An arginine on a loop of the target, a secreted protein from Pseudonocardiaceae, lay among acidic framework residues of the starting nanobody, while the binder's CDRs covered a neighboring surface rich in alanine and leucine. All structures here were computed, and the effects on binding are estimates that no experiment has tested.

Target: MTIAKELSGRAKAMLRAVAAGRGELSGGREPDLYVDGLPCCDQMVTHDLVRAGLLRARRAVGLDERSDAELTDAGRAAIA

Starting nanobody, numbered sequentially along its chain: EVQLVESGGGLVQAGGSLRLSCVASGIDISTHILAWYRQPPGNERDWVATILNEATSYADSVKGRFTVSRDNAKNTLYLQMNSLEPEDTATYYCWDFFDNIWGQGTLVTVSS

The two are predicted to dock like this:
């Protein structure tokens, strides 16, 4: 059996939303992603993407604040 | 069955350089998302760098000083660390996103 190793469609969709300028991340060590001002329904995926170094906040902010989200170069490669 | 083994840590003077290696087995690293993390004494693990295919990304604190790379023929991930500072003192880990597997870590101590 061959197991394909790739990001889920949901993870890619979240990265694409950020690439389009639609994403914000909350502060803290477990940032949550907001797309078009609404929290994503699966923040476990958000935490995985941040931990992998694919997604980050543009600026450090407090827990009740949000920064524009951006992709790293590796994050852009993941959706190319 | 997937293993990551770091090596290359040691004691180095500030301003010096060191290259870390992470040898992988049980996977072909060429298609994986691989990262370096570091854990300073008494602190949590912090992201350092990520590599996917030819794309690399770095934490702001190391950008311009550290370079992540890989040698697919040797199935090995590298971290070249230049202009080391005492604040770079930490145990360095390599990490595979897809398998969620960490290496054992290699200690880097930077003396003033």
């Amino acid at each position: 059996m061959t197991i394909a190793k790739e990001l889920s469609g949901r993870a890619k969709a979240m990265l694409r939303a950020v690439a389009a300028g639609r994403g914000e991340l909350s502060g803290g060590r477990e940032p949550d992603l907001y797309v078009d001002g609404l929290p994503c329904c699966d923040q476990m995926v958000t935490h995985d993407l941040v931990r992998a170094g694919l997604l980050r906040a543009r600026r450090a902010v407090g827990l009740d604040e949000r920064s524009d989200a951006e992709l790293t170069d590796a994050g852009r490669a993941a959706i190319a | 069955e997937v293993q990551l083994v770091e090596s290359g840590g040691g004691l180095v003077q500030a301003g010096g350089s060191l290259r870390l290696s992470c040898v992988a087995s049980g996977i072909d690293i060429s298609t994986h998302i691989l990262a370096w993390y570091r854990q300073p004494p008494g602190n949590e693990r912090d992201w350092v760098a990520t590599i996917l295919n030819e794309a690399t990304s770095y934490a702001d604190s190391v950008k311009g000083r550290f370079t992540v790379s890989r040698d697919n023929a040797k199935n090995t991930l590298y971290l070249q660390m230049n202009s080391l500072e005492p604040e770079d003192t930490a145990t360095y880990y390599c990490w595979d996103f897809f398998d969620n597997i960490w290496g054992q870590g290699t200690l880097v101590t930077v003396s003033s």

The arginine, R29, formed salt bridges with binder E44 and D46. CDR3 lay across target K5 to L7 and the helix bearing D48, R51 and A52, while CDR2 followed target T72 to A78. Each variant was compared with the template, the best design up to that point.

When T50→K and L52→Q were modeled together in CDR2, the complex was severely destabilized. Binder T50 had hydrogen-bonded to the backbone of target A52 and rested against A74, while binder L52 covered target A77 and A78. The variant could not be placed reliably. Both mutations brought long polar side chains to a largely nonpolar surface, but their effects could not be separated here.

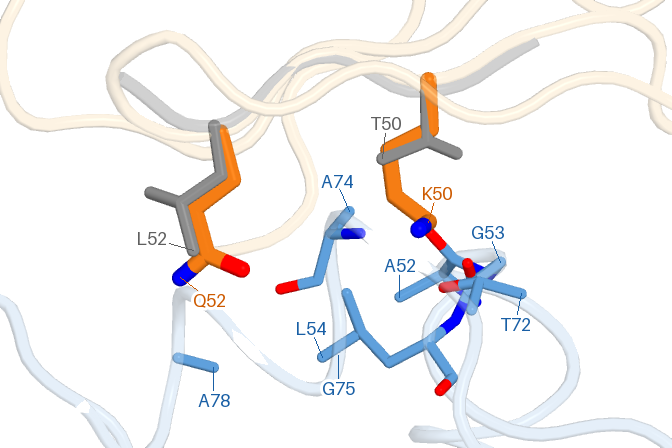
T50→K and L52→Q laid onto the template's pose near target A52, A74 and A78, with old side chains gray, new ones orange and target residues blue. Dashes in these pictures mark polar contacts in a single prediction; only those that persist from model to model count as bonds in the text.

Introduced alone, T50→K was predicted to impair binding greatly. Again no trustworthy complex emerged, so lysine was sufficient for the loss. Threonine offers a hydroxyl on a short stem, and a long, charged replacement probably could not fit so near the target backbone.

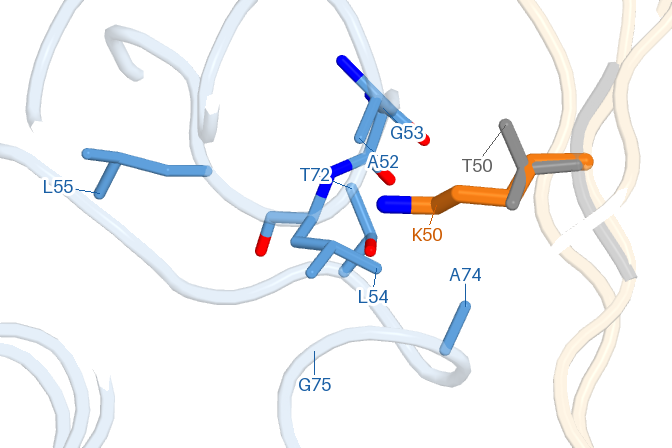
T50→K laid onto the template's pose near target A52, G53 and A74.

Modeling suggested that, upon S57→A in CDR2, the binder gained affinity. Serine had hydrogen-bonded to target T72 and the backbone of D73 and A74, whereas alanine merely rested against T72. Binder Y37 also lost its packing against target R51. Lost contacts do not explain a gain, although the hydroxyl's bonds may not have repaid the cost of removing it from water. This variant became the template.

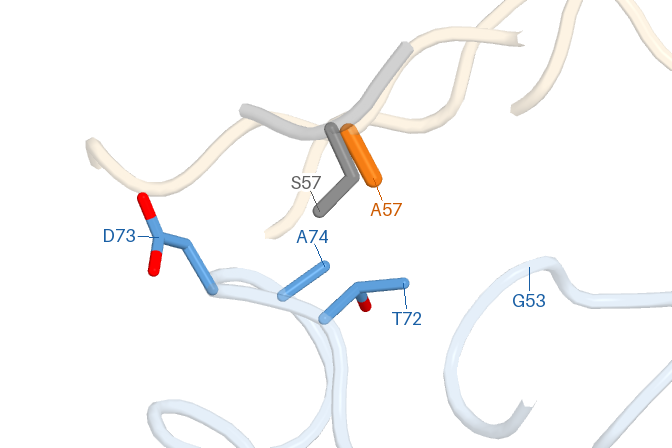
S57→A beside target T72, D73 and A74.

For A55→G, also in CDR2, the predicted binding outlook was negative. Alanine had leaned on target D73, while glycine only grazed A77. Binder T31 gained contacts with the target's N-terminus, but binder I33, L52 and F98 lost theirs with target L54, A77 and L7, respectively. The more flexible loop apparently let the binder shift at the expense of nonpolar packing, and alanine was retained.

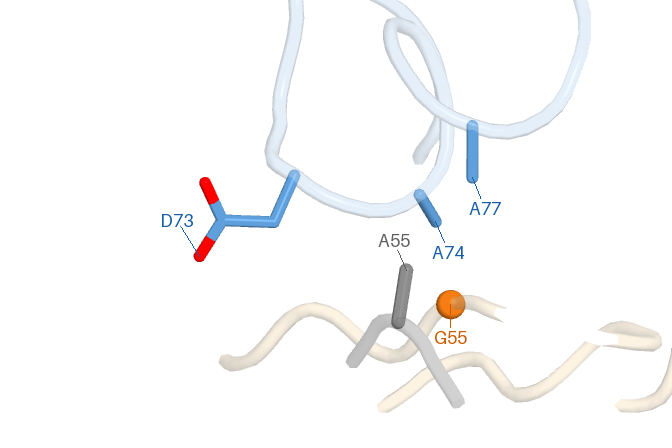
A55→G near target D73, A74 and A77.

Binding was evaluated for L52→Y with N53→K, a CDR2 pair that helped in the model. Tyrosine kept leucine's contact with target A78 but not with A77, which the lysine now brushed. The asparagine had had no steady partner. An aromatic ring can cover alanine methyl groups well, but these sparse contacts did not establish which mutation mattered. Both entered the template.

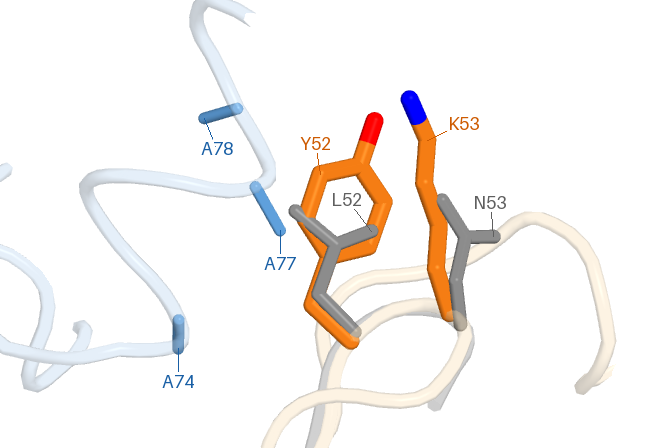
L52→Y and N53→K near target A74, A77 and A78.

When F98→W was modeled in CDR3, the stability of the complex was essentially unaffected. Phenylalanine lay against target K5 and E6, and tryptophan additionally reached L7. This stretch seemed to accept either ring without rewarding the larger, so F98 stayed.

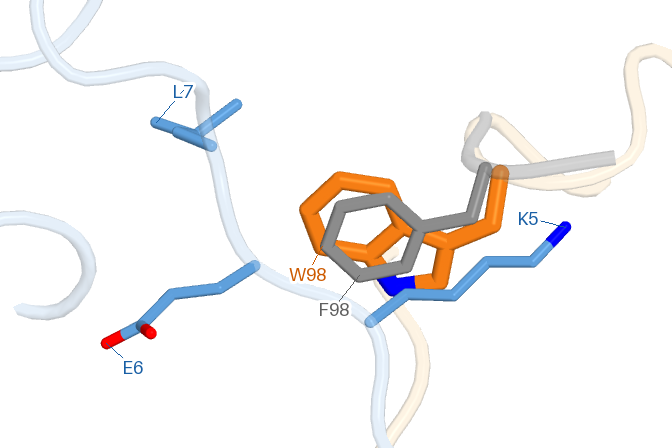
F98→W against target K5, E6 and L7.

Placed in CDR1, S30→R had no appreciable effect on predicted binding. Neither side chain made lasting contact with the target, which presumably left the new charge in solvent. It was not adopted.

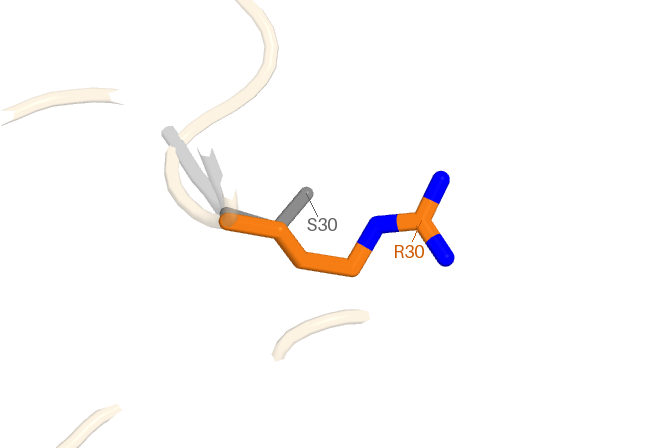
S30→R, with no target residue close enough to be drawn.

Calculations suggested that, upon D99→Y in CDR3, the binder retained its affinity. A salt bridge with target K5 gave way to a glancing contact, while binder Y37 regained its packing against target R51. The bridge may have been worth little, as is common for ion pairs exposed to water. The template kept D99.

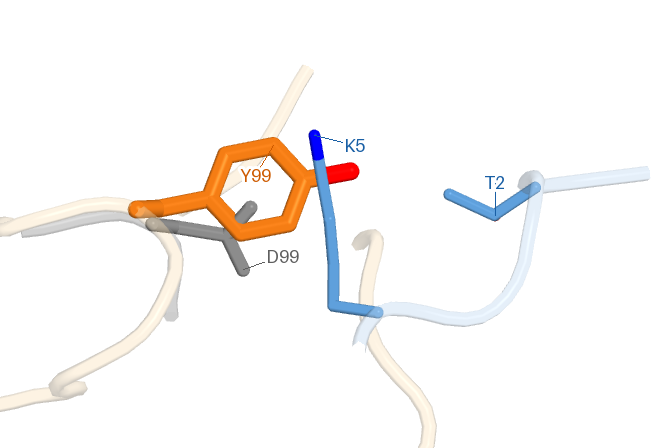
D99→Y near target T2 and K5.

The computed outlook for F97→V in CDR3 was weaker binding. Phenylalanine had spanned target L7, D48 and A52, whereas valine reached only A52. Binder I33 also lost target L7, and binder W95 lost target A52. The ring thus appeared to hold together a nonpolar cluster that valine was too small to fill, and it was kept.

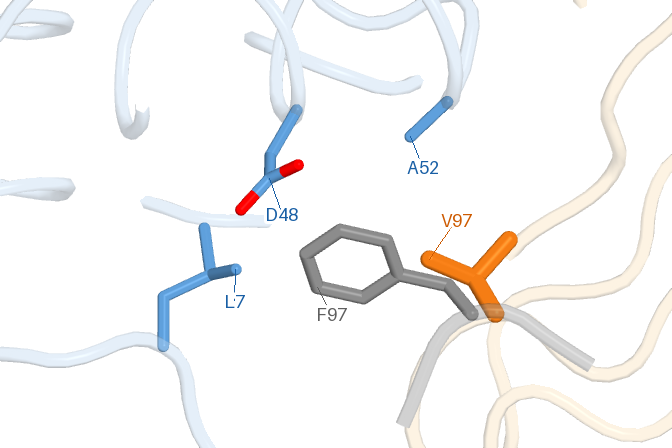
F97→V among target L7, D48 and A52.

Evaluated next, T50→M hurt predicted binding severely. Methionine lacks the hydroxyl that bonded to the backbone of target A52, and the model found no dependable binding arrangement. Since an uncharged side chain fared as poorly as lysine, excess length or the missing hydroxyl was a likelier cause than charge alone. Threonine remained.

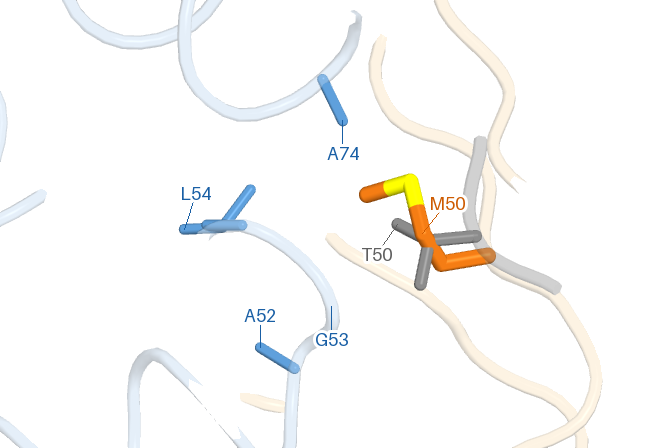
T50→M near target A52, G53, L54 and A74.

When A57→Q and D99→Y were modeled together, the complex was strongly destabilized, and the pair was dropped. Glutamine still touched target T72 and added a hydrogen bond to the D73 backbone, but binder Y58 lost its backbone bond to target R56. Y99 lay against target K5 in place of the salt bridge. Because D99→Y alone had been neutral, suspicion fell on glutamine, whose bulk may have displaced the neighboring backbone. As with serine, extra hydrogen bonding here brought no advantage over alanine.

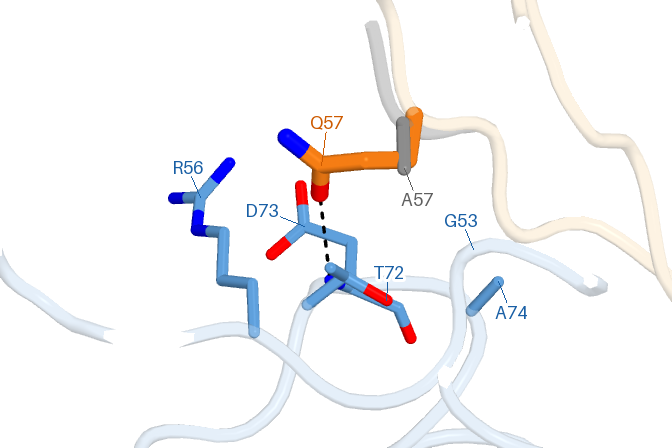
A57→Q near target R56, T72, D73 and A74.

Introduced into the template that now carried Y52 and K53, A55→G was predicted to improve binding. Glycine gave up alanine's packing on target D73 and only skimmed D73, A74 and A77. However, the backbone of binder T56 now hydrogen-bonded to the backbone of target D73 and A74, and binder K53 settled against A77. Glycine's freedom evidently let the loop draw closer with these neighbors, whereas the same mutation had been unfavorable alongside L52 and N53. It was carried forward.

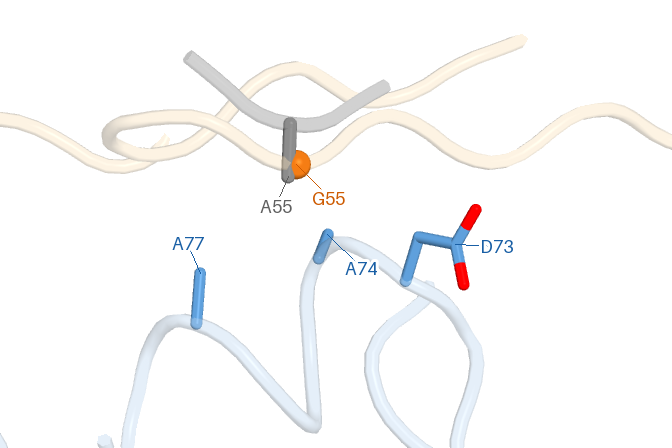
A55→G near target D73, A74 and A77.

Modeling suggested that, upon Y52→F with F97→L, the binder lost much of its affinity. Tyrosine had covered target A78, and phenylalanine target L7, D48 and A52, but the variant's position was too uncertain to assign contacts. Losing the ring at 97 was a plausible cause, given the result with valine, though the tyrosine hydroxyl may also have mattered. Neither mutation was kept.

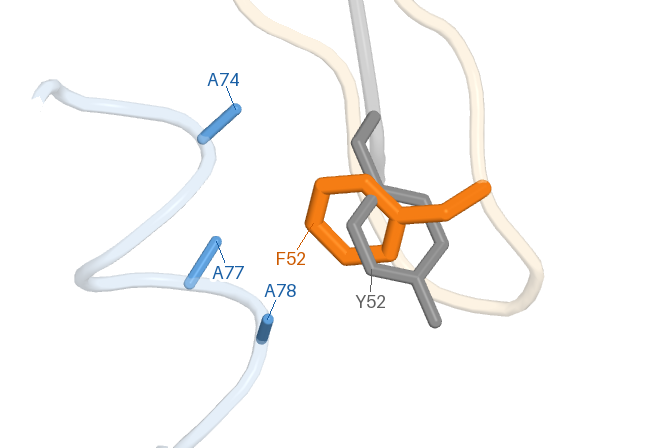
Y52→F near target A74, A77 and A78.

For I33→L in CDR1, the predicted outlook was neutral. Leucine kept the contact with target L54 and exchanged L7 for A52, while binder T56 lost its backbone bond to target D73. One nonpolar contact apparently substituted for another, and the template was unchanged.

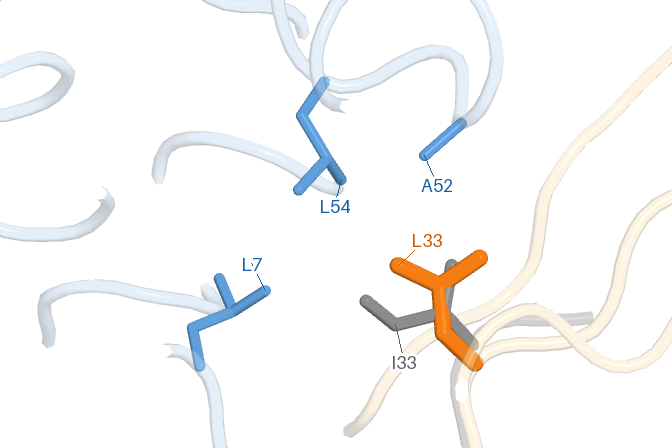
I33→L among target L7, A52 and L54.

Binding was computed for Y58→E, at the end of CDR2, which neither helped nor hurt. Tyrosine had only brushed target R56 in this template. Glutamate hydrogen-bonded to it through the binder's backbone, without forming a salt bridge, and the bond from binder T56 to target D73 again disappeared. This seemingly even trade was not adopted.

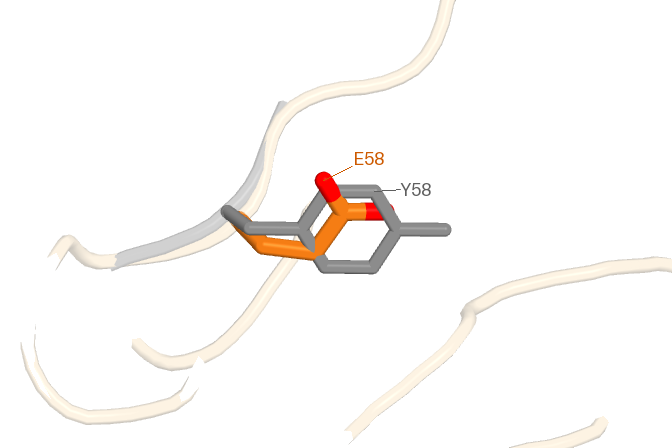
Y58→E, with no target residue close enough to be drawn.

When I33→L and Y58→E were modeled together, the complex was stabilized. Each made the same contacts as it had alone, and the bond from binder T56 to target D73 was still lost. Now, however, binder T31 also lay against target T2, I3 and A4. Two individually neutral mutations may have seated CDR1 better in combination, and both were kept.

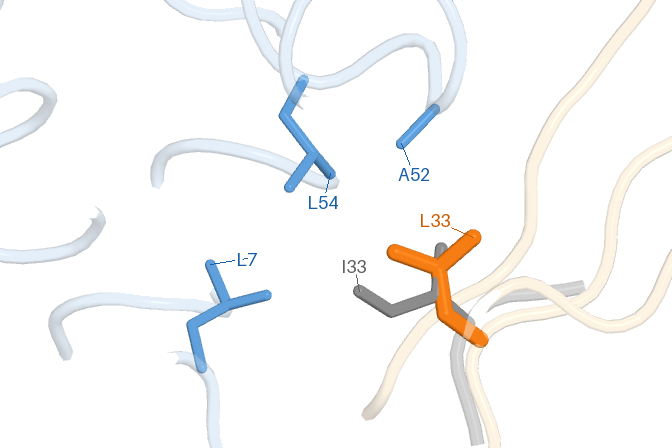
I33→L in the double variant, among target L7, A52 and L54.

This variant was the best overall, with a confidently modeled interface and far better predicted binding than the starting nanobody. It carried I33→L, L52→Y, N53→K, A55→G, S57→A and Y58→E. In its final model, binder Y52 also hydrogen-bonded to the backbone of target K5, and binder K53 formed a salt bridge with target E6.

Final nanobody: EVQLVESGGGLVQAGGSLRLSCVASGIDISTHLLAWYRQPPGNERDWVATIYKEGTAEADSVKGRFTVSRDNAKNTLYLQMNSLEPEDTATYYCWDFFDNIWGQGTLVTVSS

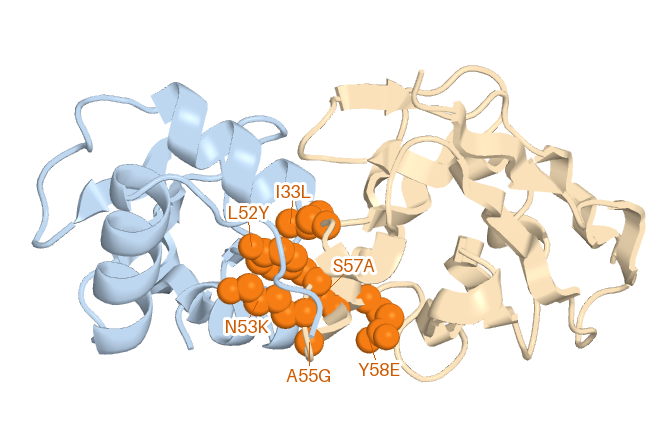
The whole final complex, with the target pale blue, the binder pale orange and side chains that differ from the start as orange spheres.

The predictions favored a binder that fitted closely around target A52, with a short, hydroxyl-bearing threonine at binder position 50 and a phenylalanine at 97 spanning target L7, D48 and A52. Along target T72 to A78, they favored alanine at binder 57, tyrosine and lysine together at 52 and 53, and glycine at 55 once that pair was present. Leucine at 33 and glutamate at 58 helped only jointly. Binder E44 and D46 still paired with target R29, and W95 covered target R51 and A52, although none was varied. Either aromatic tried served at binder 98, and the mutations at 30 and 99 made little difference. The changes to avoid were long side chains at 50, a small one at 97 and, probably, a bulky polar one at 57.